The target is an inositol-phosphate phosphatase from Rotaria sp. Silwood2, possibly a single domain of the protein, with the sequence: MFFFVLIDLGLSQVAGEYGSNREPEVLTAKCHNLRVIIEKVHSVRAIGSAAMNLCMVAEGSCDAYFEYGIHIWDYAAGDLIAREAGAYTCDPSGGPLNLLHRCILCTATKQLAGQISPLLTHVNFPDD

The starting binder is a nanobody (VHH) of 112 residues, numbered sequentially rather than by an antibody scheme: EVQLVESGGGLVQAGGSLRLSCVASGIDVSLNSLAWYRQPPGNERDWVATIGPHSISYADSVKGRFTVSRDNAKNTLYLQMNSLEPEDTATYYCWDFLNDIWGQGTLVTVSS

Here is the predicted structure of the unmutated complex.
């Protein structure tokens, strides 16, 4: 039991952003991801800024943040700040972060990323 | 305890194909994200592909040539490699994202 949840998702606060993209496939994936995360975590927040969400994880105010459809100028500095503070950042599908792919998963610990990533439906965007 | 055992590596000519296997124990491949990485001689490990319950993603360098899949009944991950090039020469590793566990690796050598 405990080995499947090294970090209790039920106690986790997760930041998720929805942006303005209304294309049906993107919107469907975002709604699905919100539903699966809501069902498992303590709370979900939307602060409206990639940089602020990354800083919140970096300072320990939030346990995880993920977003699709952001641009490199929105999160490049935040990625560095989070990693310097000891947070983990990656592609939400579990590969290494590529800032040009316009998506991110940032978590307080690598284990939390390993728990969240399998729940998500990945959305692809043209590179920046 | 999680264990990952890769197999299927070998010598193959450029343009050829090879299928790698990663047999997992202690983790359910159908519920977790697992990845293939490779380490070319004298270089760092490079990400190849990740397969999760809801997604599959590939490094740009292998898209269209490599396919990852899994067999849930055998708890096994596969990497089908087609149109191999000498640059694909590397030790290929399976990685368990949740537990940060690596297999021992299997060597693939692509000759020109």
């Amino acid at each position: 039991m405990f080995f499947f949840v090294l970090i209790d998702l039920g106690l986790s606060q997760v930041a998720g952003e929805y942006g303005s993209n209304r294309e049906p496939e993107v919107l469907t994936a975002k709604c699905h991801n919100l539903r699966v995360i809501i069902e498992k975590v303590h709370s979900v927040r939307a602060i409206g800024s990639a940089a602020m969400n990354l800083c919140m994880v970096a300072e320990g105010s939030c346990d995880a943040y993920f977003e699709y459809g952001i641009h490199i100028w929105d999160y490049a500095a935040g990625d560095l700040i989070a990693r310097e503070a000891g947070a983990y950042t990656c592609d939400p599908s579990g590969g290494p972060l590529n800032l040009l792919h316009r998506c991110i998963l940032c978590t307080a610990t690598k284990q939390l990323a390993g728990q969240i990533s399998p729940l998500l439906t990945h959305v692809n965007f043209p590179d920046d | 305890e999680v264990q990952l055992v890769e197999s299927g590596g070998g010598l193959v000519q450029a343009g050829g194909s090879l299928r790698l296997s990663c047999v997992a124990s202690g983790i359910d491949v159908s519920l977790n994200s697992l990845a293939w990485y490779r380490q070319p001689p004298g270089n760092e490990r490079d990400w190849v592909a990740t397969i999760g319950p809801h997604s599959i993603s590939y490094a740009d360098s292998v898209k269209g040539r490599f396919t990852v899949s899994r067999d849930n009944a055998k708890n096994t991950l596969y990497l089908q490699m087609n149109s191999l090039e000498p640059e694909d020469t590397a030790t290929y590793y399976c990685w368990d994202f949740l537990n940060d566990i690596w297999g021992q690796g299997t060597l693939v050598t692509v000759s020109s």

The site combines a helical stretch of the target (Lys110, Gln111, Ala113, Gly114, Gln115, Ser117, Pro118 and Leu119) with the strand residues Tyr88 and Cys90 and the loop residues Ser93 to Pro96, Leu120 and His122. The binder's CDR3 lies mainly along the helical stretch, its CDR2 meets the loops and the region around Pro118, and its framework Trp47 rests on target Gly95 and Pro96. Every structure and binding outcome described here comes from computation, and none has been measured. All substitutions are in the binder, and each mutant is built from the best design so far.

With Asp100Ser in place, the binder is predicted to perform far below the starting design. Asp100, in CDR3, lies against target Lys110 and forms a salt bridge with it. Serine is shorter and uncharged, and the mutant cannot be placed on the target with confidence. The loss of the charge pair is the likely cause.

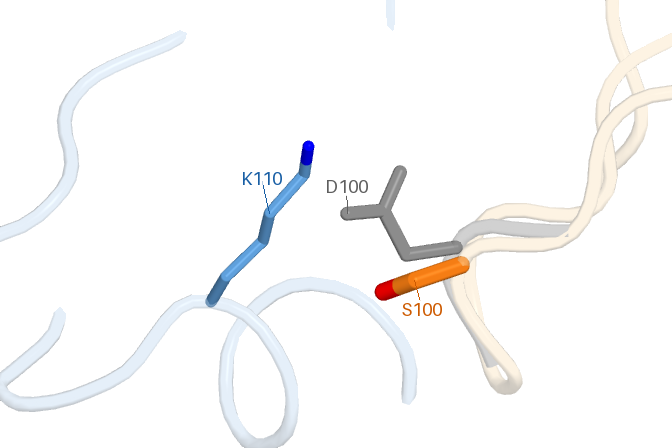
Asp100Ser beside target Lys110, overlaid on the earlier design's pose, with the old side chain in gray, the new one in orange and the target in blue. Each close-up shows one of several predicted models, with close polar atoms joined by dashes; only those that persist from model to model count as bonds in the text.

The predicted effect of Ser57His on target engagement is a large reduction. Ser57, in CDR2, makes a hydrogen bond to Ser93 of the target, whereas the histidine mutant has no reliable binding mode. Histidine can also form hydrogen bonds, but its ring may be too bulky to sit beside this loop.

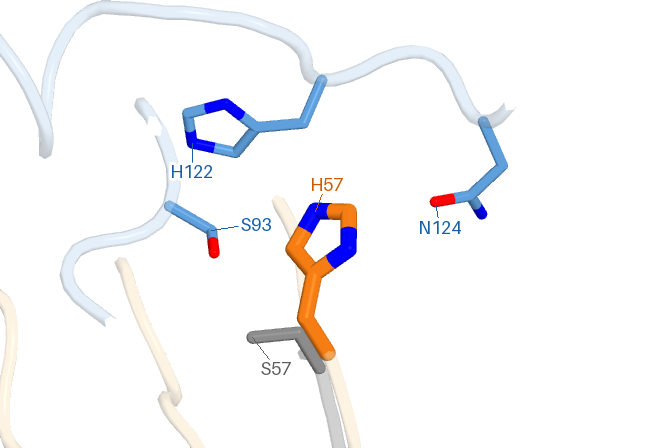
Ser57His with target Ser93, His122 and Asn124.

Phe97Tyr is computed to destabilize the complex severely. Phe97, in CDR3, fits among target Tyr88, Gly94, Ala113, Gly114 and Ser117, bridging strand, loop and helix. Tyrosine adds only a hydroxyl, yet no well-defined complex emerges. This largely nonpolar hollow probably lacks either the room or a partner for that group.

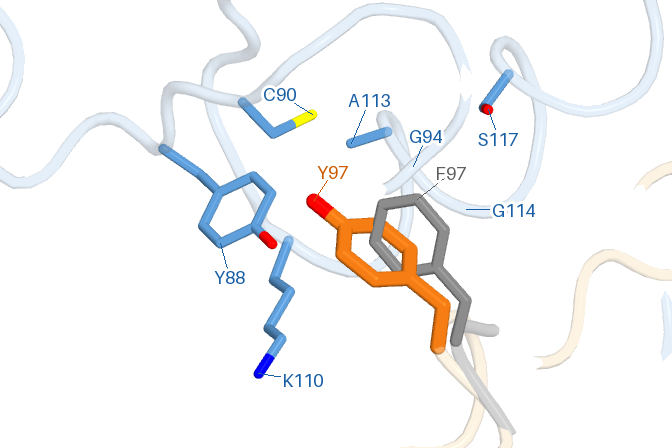
Phe97Tyr, overlaid on the earlier design's pose, among target Tyr88, Gly94, Ala113, Gly114 and Ser117.

Leu98Ala raises predicted binding above that of the starting design. Leu98, in CDR3, touches target Gly114 and Gln115, while alanine keeps only the Gly114 contact, so the gain does not come from more contact at this position. Glycine leaves the helix backbone exposed, and a methyl group may let CDR3 settle against it more comfortably. This mutant becomes the best design so far, and Ala98 is carried forward.

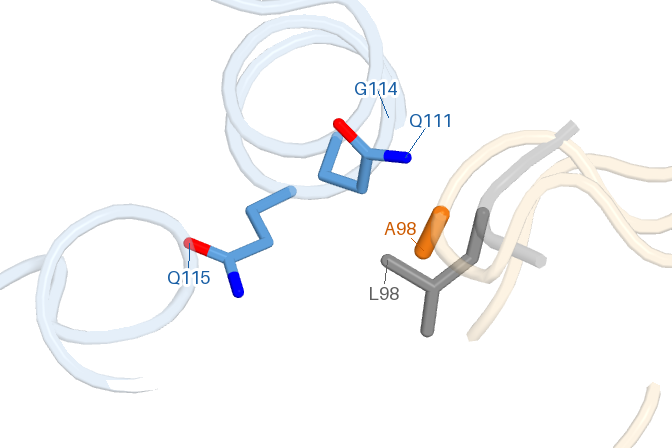
Leu98Ala facing target Gln111, Gly114 and Gln115.

The His54Ser + Phe97Asn mutant is expected to bind far less strongly than the best design so far. His54, in CDR2, now leans on target Leu120, having touched Leu119 in the starting design, and Phe97 fills its hollow. Both rings give way to small polar groups, and the mutant's placement is uncertain. An amide seems ill suited to the hollow, but the two effects cannot be separated.

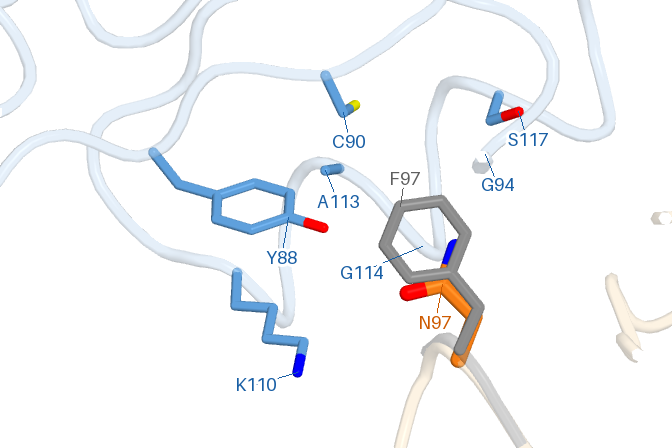
Phe97Asn among target Tyr88, Gly94, Ala113, Gly114 and Ser117.

Carrying Asn32Arg, the binder falls well short of the best design so far in the prediction. Asn32, in CDR1, only grazes target Pro118, and that faint contact does not explain why the arginine mutant lacks a dependable position. A long, positively charged side chain may be unwelcome at this edge of the interface.

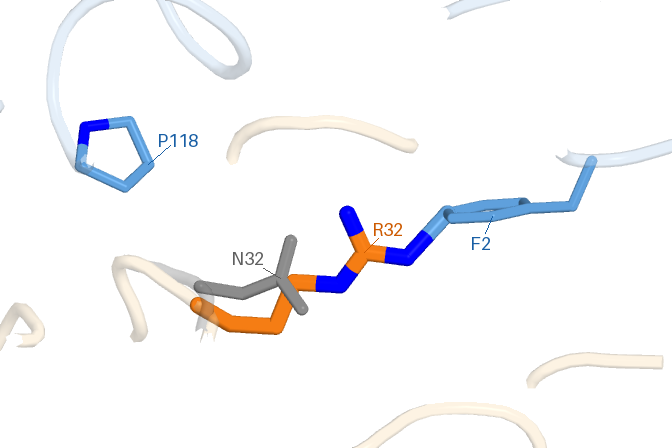
Asn32Arg near target Phe2 and Pro118.

Modelled engagement of the target is greatly reduced by Trp95Leu. Trp95, at the base of CDR3, lies against target Lys110, where its broad ring can cover the lysine's aliphatic stem. Leucine is hydrophobic but smaller and not aromatic, and no convincing complex forms. The ring may be needed to cover the lysine, to support CDR3, or both.

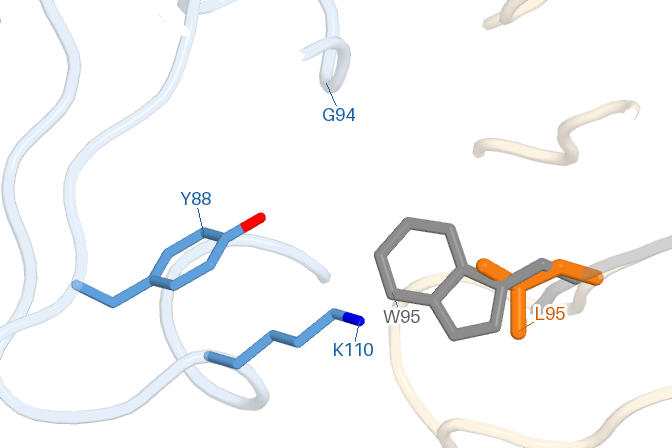
Trp95Leu with target Tyr88, Gly94 and Lys110.

Ala98Asn + Asp100Lys strongly destabilizes the predicted complex. The first substitution puts a larger, polar group where alanine meets target Gly114, and the second replaces the acidic partner of target Lys110 with another positive charge. The mutant finds no secure position. Repulsion between the lysines is a plausible cause, although a contribution from Asn98 cannot be excluded.

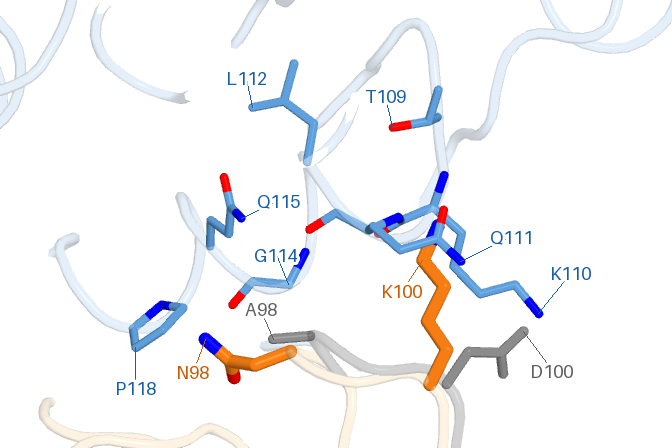
Ala98Asn + Asp100Lys, overlaid on the earlier design's pose, beside target Lys110, Gln111, Gly114 and Gln115.

With Thr50Asn + Ala98Lys, computed binding goes down relative to the best design so far. In CDR2, Asn50 keeps the threonine's contact with target Gly94 and adds a hydrogen bond to the backbone of target Ser93. Lys98 touches Gly114 and reaches Gln115, as leucine did. These extra contacts do not explain the decline. It is consistent with a preference for a small residue at 98, but neither substitution is tested alone.

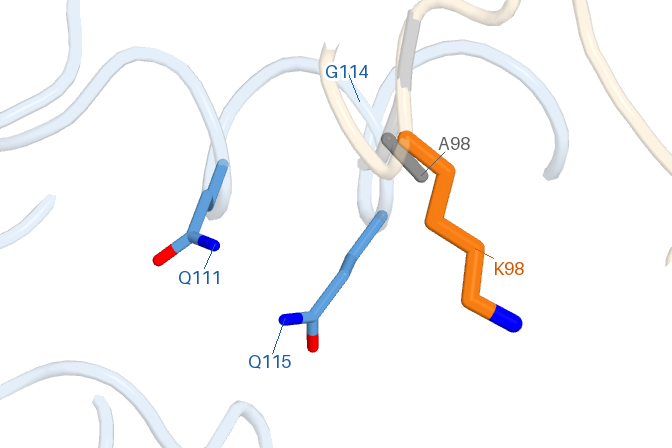
Ala98Lys facing target Gln111, Gly114 and Gln115.

It seems from the prediction that the Ser33Asn mutant binds much more weakly than the best design so far. Ser33, in CDR1, brushes target Ser117 and Pro118, and with asparagine the binder no longer docks convincingly. So light a contact gives little to go on, but the longer amide may not fit where a hydroxyl does.

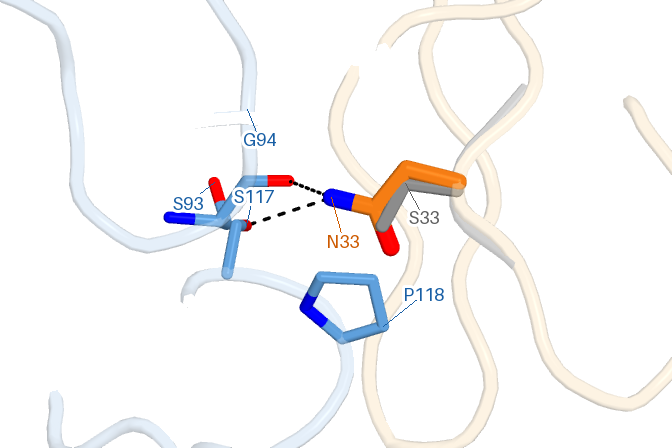
Ser33Asn with target Ser93, Gly94, Ser117 and Pro118.

With Asp100Asn in place, the binder is modelled as greatly underperforming the best design so far. Asparagine has nearly the size and shape of aspartate but cannot form the salt bridge to target Lys110, and the bound arrangement becomes uncertain. This close comparison suggests that the negative charge itself is what counts.

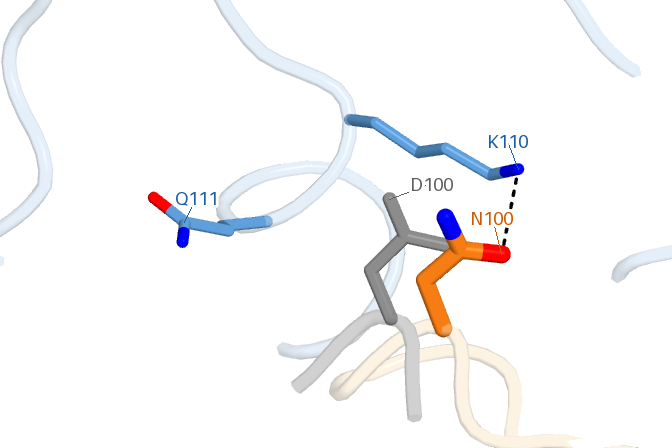
Asp100Asn beside target Lys110 and Gln111.

The effect of Asn32Tyr + Ala98Pro is a steep drop in predicted engagement. Tyrosine brings a large ring to the position that skims target Pro118, while proline replaces the alanine on target Gly114, constraining the CDR3 backbone and removing an amide hydrogen. No trustworthy structure of the complex results, and either substitution could be responsible.

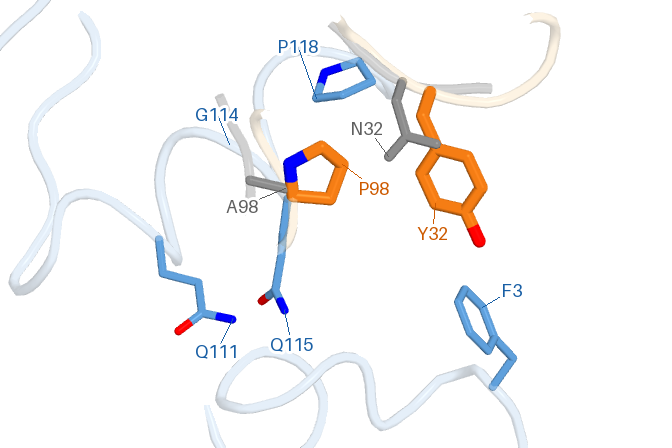
Asn32Tyr + Ala98Pro with target Phe3, Gln111, Gly114, Gln115 and Pro118.

Asp100Ser, now made in the Ala98 background, again destabilizes the computed complex severely. The salt bridge to target Lys110 is forfeited, and the binder has no settled position. The advantage of Ala98 apparently cannot compensate for the missing charge.

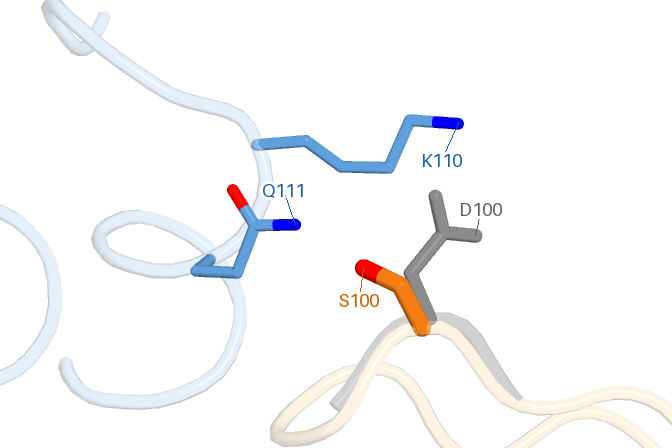
Asp100Ser, overlaid on the earlier design's pose, beside target Lys110 and Gln111.

His54Tyr + Trp95Leu sends predicted binding far down. The ring that leans on target Leu120 is enlarged, the ring against target Lys110 is removed, and the mutant cannot be reliably positioned. Since Trp95Leu alone has a similar outcome, this mutant says little about tyrosine at 54.

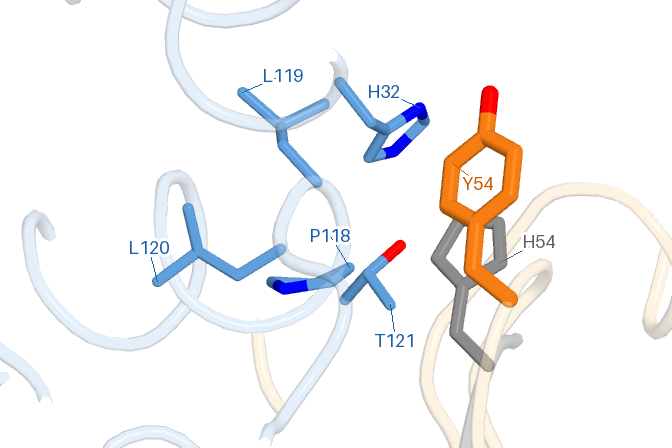
His54Tyr with target His32, Pro118, Leu119, Leu120 and Thr121.

The Phe97Ile + Ala98Leu mutant appears, in the model, to bind far less strongly than the best design so far. Isoleucine replaces the ring between target Tyr88 and the helix, leucine returns opposite target Gly114, and no clear binding mode remains. Leu98 is compatible with a defined complex in the starting design, so suspicion falls on isoleucine, which branches close to the backbone and may not reach into the hollow. The pairing leaves this unproven.

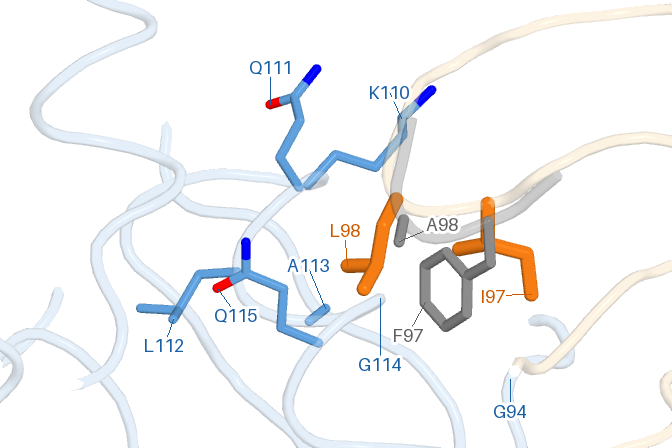
Phe97Ile + Ala98Leu, overlaid on the earlier design's pose, with target Gly94, Lys110, Ala113, Gly114 and Gln115.

Once Pro53Leu is introduced, the binder is expected to trail the best design so far by a wide margin. Pro53, in CDR2, rests on Pro118 of the target. Leucine preserves the nonpolar character, yet the mutant's docking is unresolved. Proline's compact ring, or the restraint it places on the CDR2 backbone, probably matters.

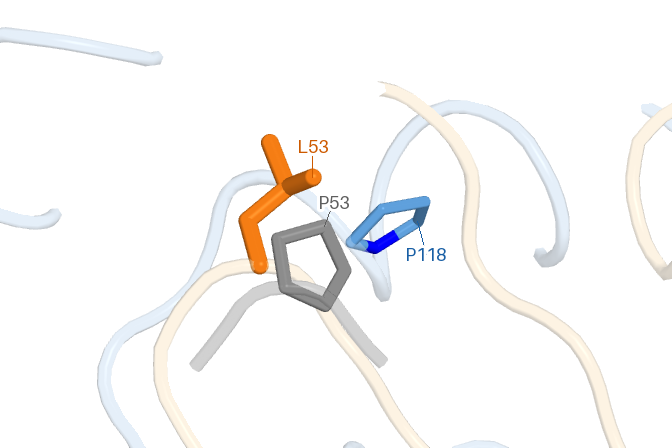
Pro53Leu against target Pro118.

Predicted engagement is also sharply reduced by Pro53Phe. Aromatic rings often stack well on proline, but here the contact between binder Pro53 and target Pro118 is given up with no credible arrangement in its place. Together with the leucine result, this suggests that more hydrophobic surface cannot replace proline's shape and rigidity.

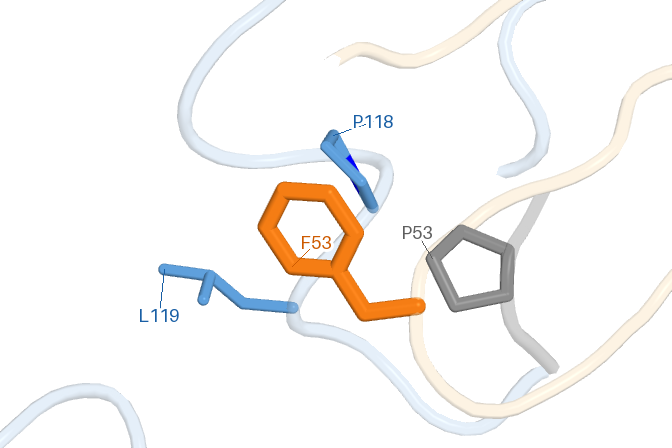
Pro53Phe with target Pro118 and Leu119.

Asn32Met + Phe97Met stabilizes the predicted complex relative to the best design so far. Met32 grazes target Pro118 just as asparagine does. Met97 retains the contacts with target Tyr88, Gly94, Ala113 and Gly114 but releases Ser117. Elsewhere, binder Ser33 gains a hydrogen bond to that same Ser117, and Asp100 now touches target Gln111. In CDR2, Ser55 loses its contact with target His122 and Ser57 its hydrogen bond to Ser93, so that bond is apparently dispensable.

Methionine is nonpolar, unbranched and flexible, and it may fill the hollow while leaving Ser117 accessible to CDR1. Neither substitution is isolated, however, so the credit belongs to the pair, and both are carried forward.

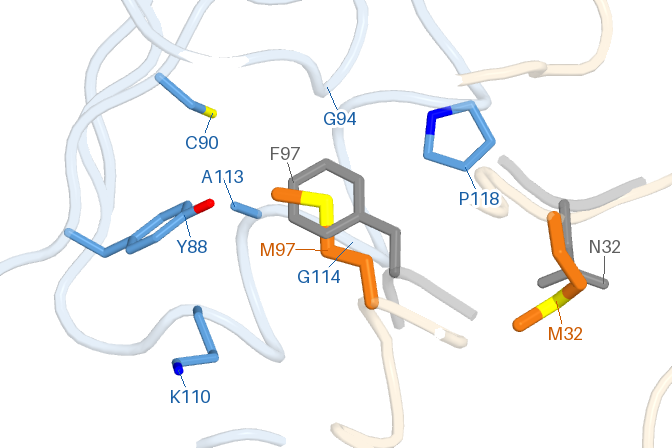
Asn32Met + Phe97Met with target Tyr88, Gly94, Ala113, Gly114 and Pro118.

With Ser33Thr, computed binding goes up against the best design so far. Threonine keeps the hydrogen bond to target Ser117. Binder Ser55 regains its contact with target His122, while His54 loses a hydrogen bond that it makes to the backbone of target Pro118 in the preceding design. This exchange does not clearly explain the gain. Unlike asparagine, threonine preserves the short reach of serine's hydroxyl, and its methyl group may help hold it in position. Thr33 is retained.

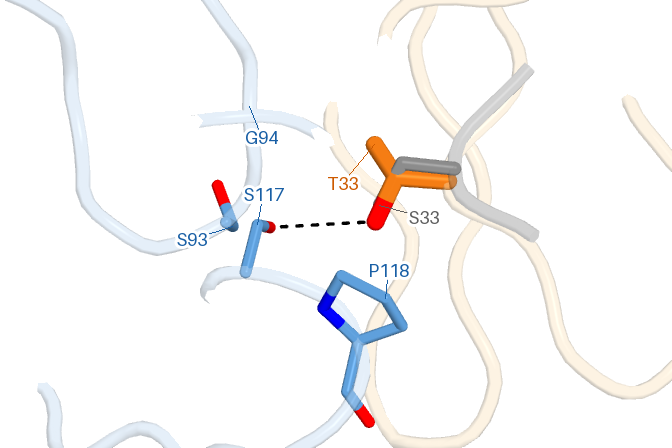
Ser33Thr with target Ser93, Gly94, Ser117 and Pro118.

The best design overall carries Asn32Met + Ser33Thr + Phe97Met + Leu98Ala. It is predicted to bind far better than the starting nanobody, although its modelled interface is only moderately confident. Its sequence is: EVQLVESGGGLVQAGGSLRLSCVASGIDVSLMTLAWYRQPPGNERDWVATIGPHSISYADSVKGRFTVSRDNAKNTLYLQMNSLEPEDTATYYCWDMANDIWGQGTLVTVSS

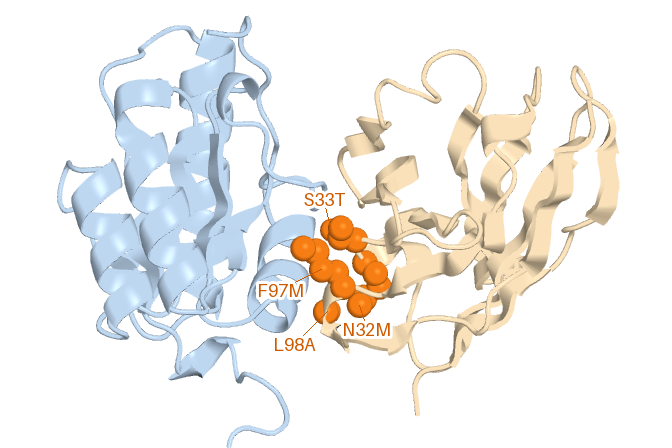
The whole final complex, with the target in pale blue, the binder in pale orange and the side chains that differ from the start as orange spheres.

For this target, the predictions favor a CDR3 that meets Lys110 with both a negative charge, Asp100, and a broad aromatic ring, Trp95. The hollow between target Tyr88, Gly94, Ala113 and Gly114 suits a nonpolar side chain at binder position 97: phenylalanine serves, and methionine, introduced together with Met32, appears in the best design. Opposite target Gly114, position 98 does best with a small alanine. Outside CDR3, the predictions favor a short hydroxyl-bearing residue at 33, preferably threonine, to bond with target Ser117, along with proline at 53 against target Pro118 and serine at 57. Binder Trp47, Thr50 and Ser55 complete the interface on the target's loops, though none is varied alone.

The changes to avoid, on these predictions, are removal of the charge at 100, leucine at 95, tyrosine at 97, leucine or phenylalanine at 53, histidine at 57, asparagine at 33 and arginine at 32. Asparagine or isoleucine at 97, and asparagine, lysine or proline at 98, are also suspect, but appear only in double mutants. Overall, the modelled site seems to reward compact, closely fitted side chains around its Lys110 anchor more than added bulk or additional contacts.